# Shaping a minibinder for an XRE-family regulator

A lone tryptophan stands among the many arginines of this site on an XRE-family helix-turn-helix DNA-binding transcriptional regulator from Micrococcales. The binder was a 65-residue miniprotein that met the site with two helices and the loop between them. All structures and outcomes were computed, and none was measured by experiment.

Target: MPNRLAFRANALRDAREKAGLTQTQLARLIGVAGGERVSRWELGSSTPRAATIGKLAKALGIRVVDLLDGVDGAADLRLLRLEAGYDSRETARRAHLAAATYIRWEAGAFRKMPHDADLTPLASVLGVRLAELKEALEVSRSRRESAD

Starting binder: SMTKEERKEELIEELLSLFKENFAQIMALQEAKSKESTPDIDEALIEKRQMNEDIFKELIKVVKS

Each mutant carried one replacement in the binder and was compared with the running best, initially the starting design.

## 1. E10S

For E10S, predicted binding deteriorated sharply relative to the running best. E10, in the binder's first helix, had packed against target loop residue R111 and formed a salt bridge with it. Serine, short and neutral, probably could do neither, and the mutant had no reliable pose.

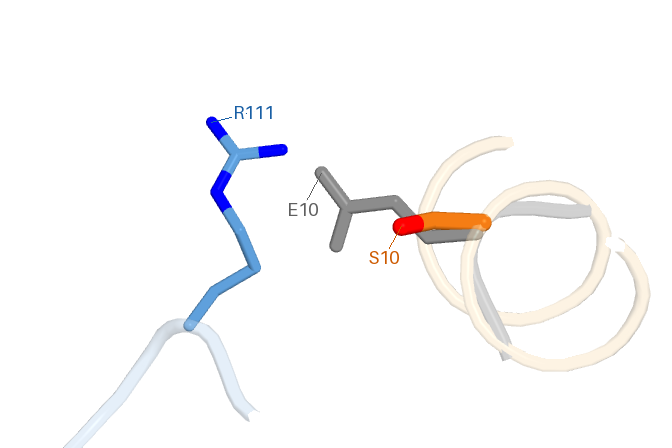
E10S overlaid on the earlier pose near R111, with the old side chain gray, the new one orange and target residues blue. In every panel, a dashed line is a polar contact in that particular model; the text counts only contacts that most of the models share.

## 2. L15Y

Carrying L15Y, the binder was improved in predicted binding. The first-helix leucine had packed only against target R104. Tyrosine kept that contact, hydrogen-bonded to R104 and reached target A100, although binder L18 lost touch with target A109. A larger ring with a polar tip apparently suited this helical surface. L15Y became the running best.

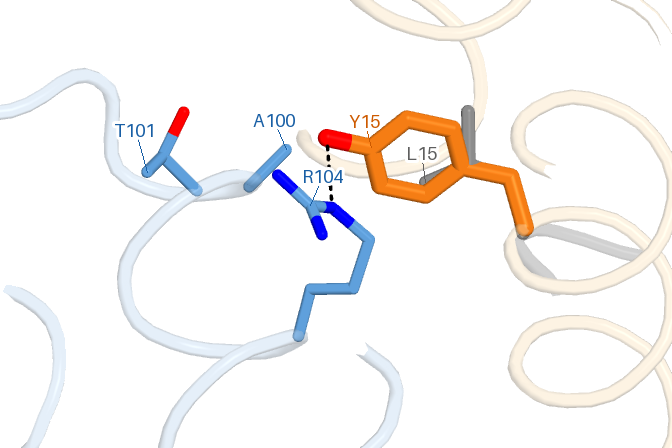
L15Y beside target A100, T101 and R104.

## 3. E10L

The E10L mutant's computed affinity fell steeply, and no trustworthy pose emerged. Leucine offered bulk for packing against target R111 but no charge. Together with the serine result, this suggested that the position needed its carboxylate.

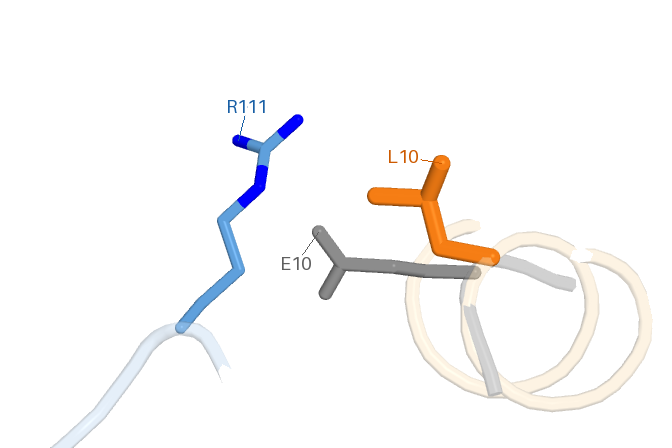
E10L overlaid on the earlier pose near target R111.

## 4. D40E

In a word, the prediction for D40E was neutral. D40, in the binder's second helix, had a salt bridge to target R37, hydrogen bonds to W41 and S46, and packing against W41 and T47. The longer glutamate kept the R37 bridge and W41 hydrogen bond, which apparently sufficed, and packed against R49 instead. Aspartate was retained.

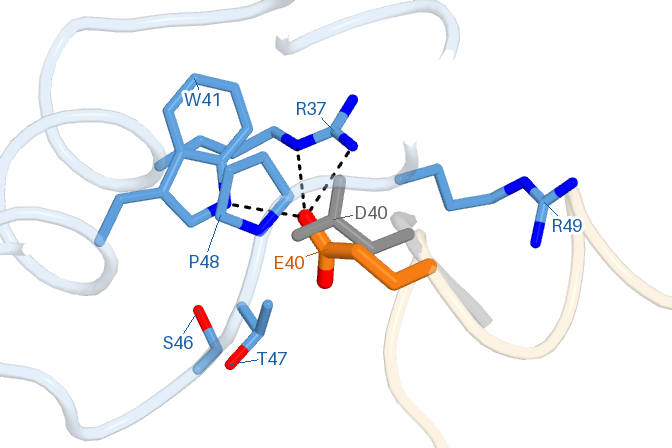
D40E among target R37, W41, S46, T47, P48 and R49.

## 5. E43T

Once E43T was introduced, the design became a far weaker binder in the model. E43, one turn beyond D40, had formed a second salt bridge to target R37. Threonine cannot supply that charge, a likely reason the complex could not be placed with confidence.

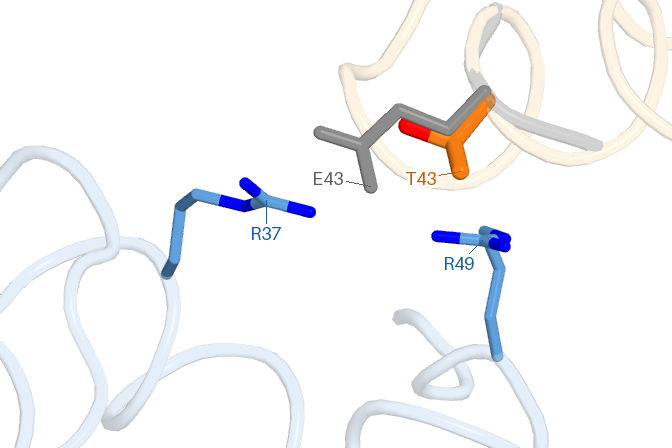
E43T overlaid on the earlier pose near target R37 and R49.

## 6. D40L

For D40L, predicted binding deteriorated. Leucine resembles aspartate in shape but makes neither salt bridges nor side-chain hydrogen bonds, and it merely grazed target S46. Binder P39 also lost its packing on target R37, and binder E47 its salt bridge to target R49, suggesting that the surrounding patch had loosened.

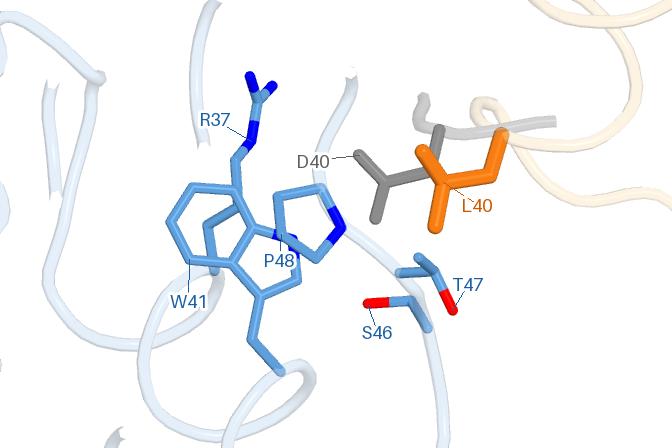
D40L among target R37, W41, S46, T47 and P48.

## 7. E36Y

Carrying E36Y, the binder was essentially unchanged in predicted binding. This loop glutamate had paired with target R40 in the starting design but only brushed it in the running best, as did tyrosine. There was seemingly little to lose, and glutamate stayed.

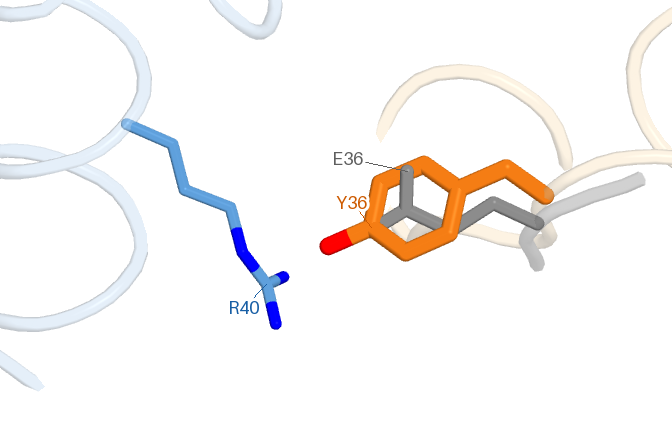
E36Y beside target R40.

## 8. E47H

The E47H mutant's modelled affinity decreased greatly, leaving no dependable pose. E47, in the second helix, had formed a salt bridge with target loop residue R49. Histidine, mostly neutral, was presumably a poor partner for arginine, though other mutants lost this bridge at smaller cost.

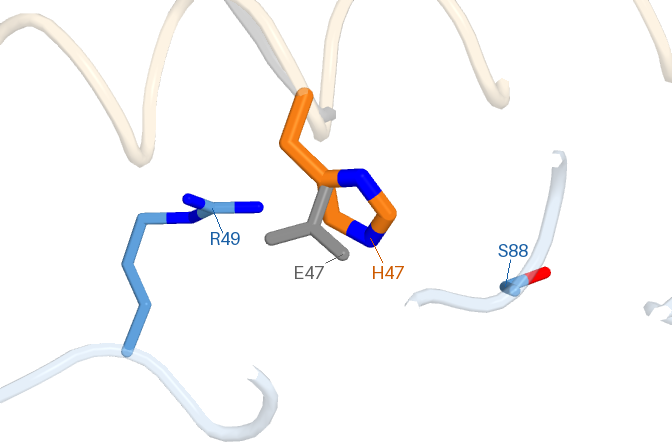
E47H overlaid on the earlier pose near target R49 and S88.

## 9. D40I

Summed up in a word, D40I was predicted to be worse. Isoleucine gave up aspartate's polar network and packed only against target T47. The binder's P39 and E47 contacts vanished, as with leucine. A new salt bridge from binder E53 to target R89 and renewed packing of binder L18 on target A109 evidently did not compensate.

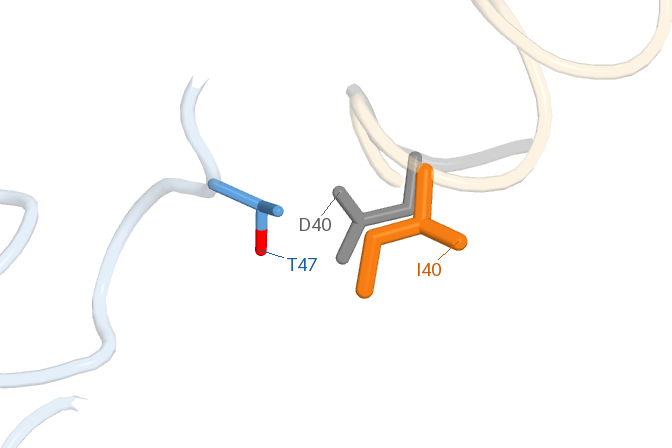
D40I beside target T47, with the old binder overlaid on the new pose.

## 10. D54Y

With D54Y introduced, the design was expected to bind much more weakly. D54, in the second helix, had paired with target R89 and packed against A99. No convincing pose was found, so lost charge and crowding by the ring both remained possible causes.

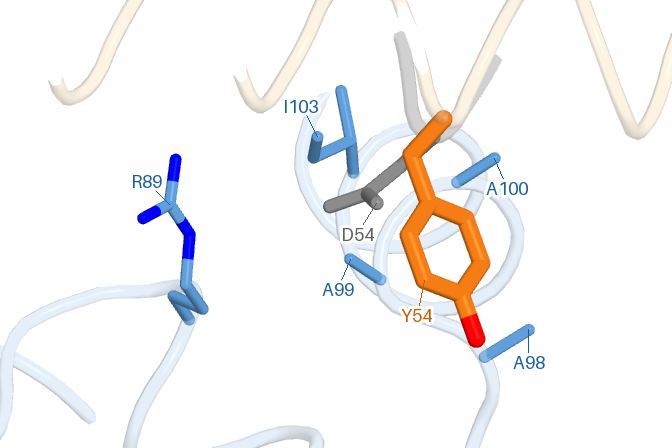
D54Y among target R89, A98, A99, A100 and I103.

## 11. D40G

For D40G, computed binding deteriorated severely, and the pose became uncertain. Glycine removed the side chain that had engaged target R37, W41, S46 and T47. It also tends to destabilize helices, which may explain why it cost more than leucine or isoleucine.

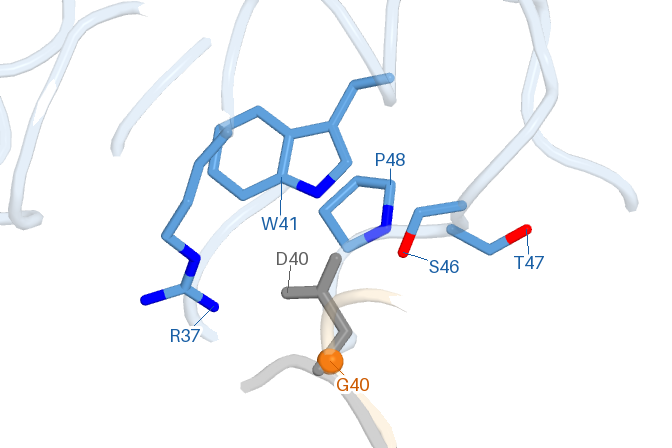
D40G overlaid on the earlier pose near target R37, W41, S46, T47 and P48.

## 12. E43N

Carrying E43N, the binder was heavily impaired in predicted binding. Asparagine made no stable contact in place of the bridge to target R37. Binder P39, D40 and E47 also lost contacts, and binder R7 approached the like-charged target R104. Despite some new packing elsewhere, a neutral amide seemed no substitute for the acid.

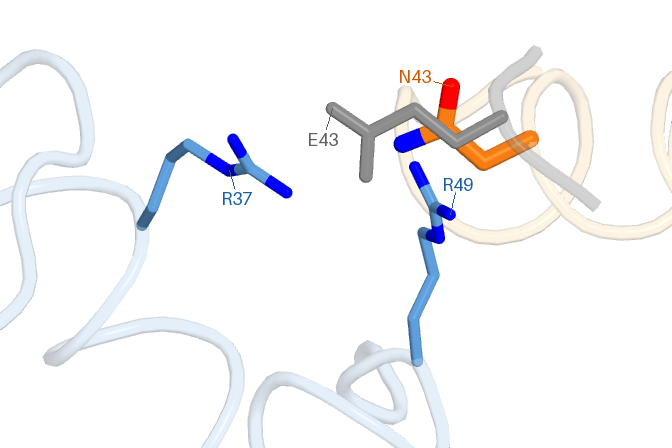
E43N beside target R37 and R49.

## 13. E43I

The E43I mutant's predicted affinity dropped markedly. Isoleucine packed against target R49, but R37 lost both this position's salt bridge and its contact with binder P39. Threonine, asparagine and isoleucine all lacked glutamate's charge and reach, the likeliest explanation for their shared result.

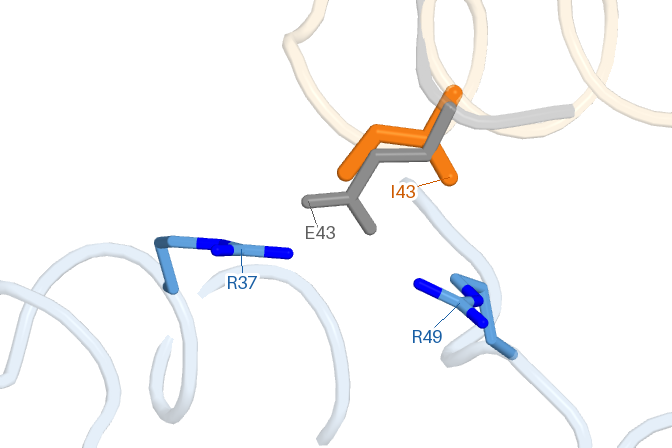
E43I beside target R37 and R49.

## 14. L18Y

In brief, L18Y was computed to be far worse. L18, in the first helix, had packed against target R104. The ring may have been too large for the space there, but without a credible pose this remained an inference.

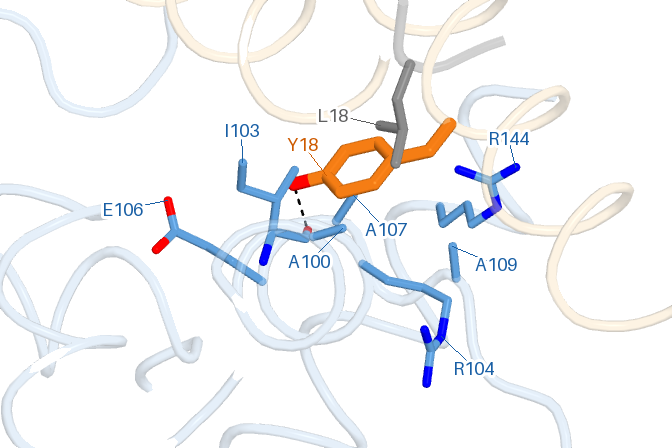
L18Y among target A100, I103, R104, E106, A107, A109 and R144.

## 15. L11R

Once L11R was introduced, predicted binding was neither appreciably tighter nor weaker. Like the first-helix leucine, arginine packed against target R104, probably through its aliphatic stem. It also brought like charges together, and binder E47 lost its bridge to target R49. The contacts did not explain why this cost so little. Leucine was kept.

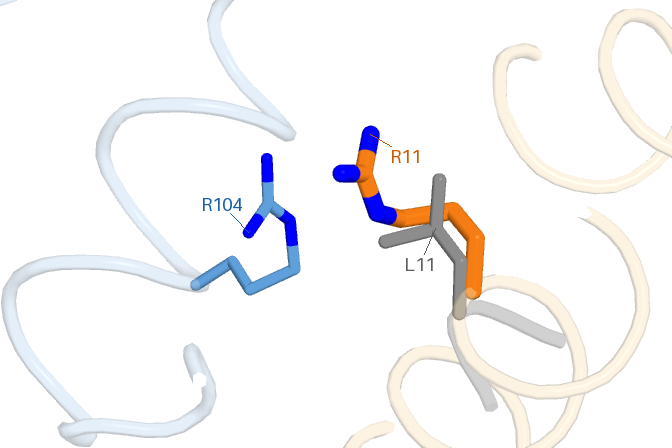
L11R beside target R104.

## 16. S17P

For S17P, modelled binding persisted about unchanged. The first-helix serine had hydrogen-bonded to target R144, which proline scarcely touched, and binder L11 left target R104. New hydrogen bonds from binder E14 and Y15 to the target backbone at R111 and A100, respectively, may have offset these losses. Serine remained.

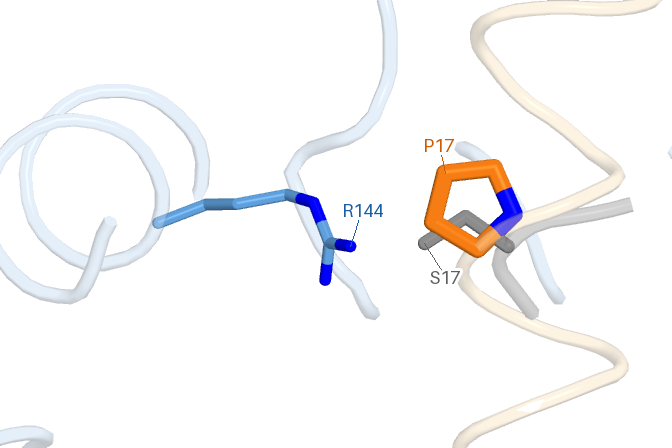
S17P beside target R144.

## 17. I55Y

Carrying I55Y, the binder was greatly impaired in computed binding and lacked a well-defined pose. I55, in the second helix, had packed against target I103. That aliphatic contact plausibly left no room for a larger, hydroxyl-bearing ring.

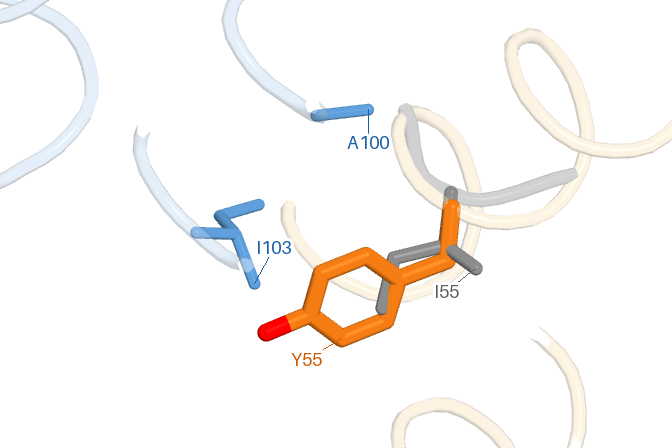
I55Y overlaid on the earlier pose near target A100 and I103.

## 18. L18V

The L18V mutant's predicted affinity increased greatly. Leucine had lain against target R104, whereas valine packed against A107. Binder E14 gained packing on target R104 and F110 and a hydrogen bond to the R111 backbone. The smaller side chain perhaps let the first helix settle closer, consistent with the tyrosine result here. L18V was carried forward.

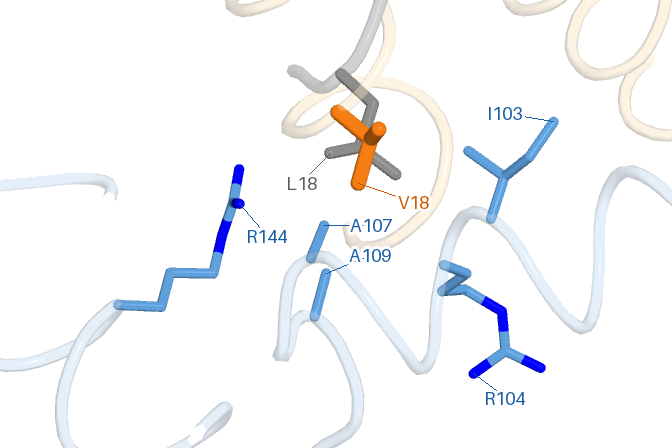
L18V among target I103, R104, A107, A109 and R144.

## The resulting design

The best design was L15Y+L18V. It had a confidently modelled interface and was predicted to bind far better than the starting design.

Final binder: SMTKEERKEELIEEYLSVFKENFAQIMALQEAKSKESTPDIDEALIEKRQMNEDIFKELIKVVKS

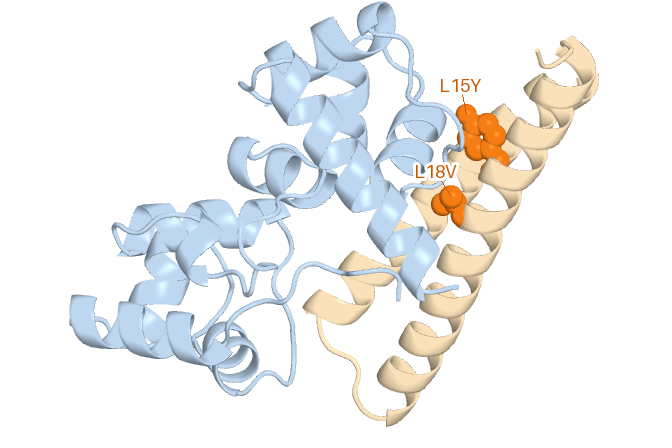
The final complex, with the target pale blue, the binder pale orange and the replaced side chains as orange spheres.

## What the target wanted

The predictions favored acids facing the target's arginines: binder E10 at R111, D40 and E43 at R37, E47 at R49, and D54 at R89. Every uncharged replacement tried at these positions lowered predicted binding, while position 40 accepted either aspartate or glutamate. Binder E13, E14 and E21 also formed salt bridges in the final model, with target R111, R104 and R144 respectively, but were never varied.

Along the target helix spanning A100 to A107, the predictions favored side chains of matched size: tyrosine at binder position 15 against A100 and R104, a small valine at 18 against A107, and isoleucine at 55 against I103. Binder positions 11, 17 and 36 each tolerated the one replacement tried, without gain. The changes to avoid, by these predictions, were removal of the key acids, glycine at 40, and tyrosine at 18, 54 or 55.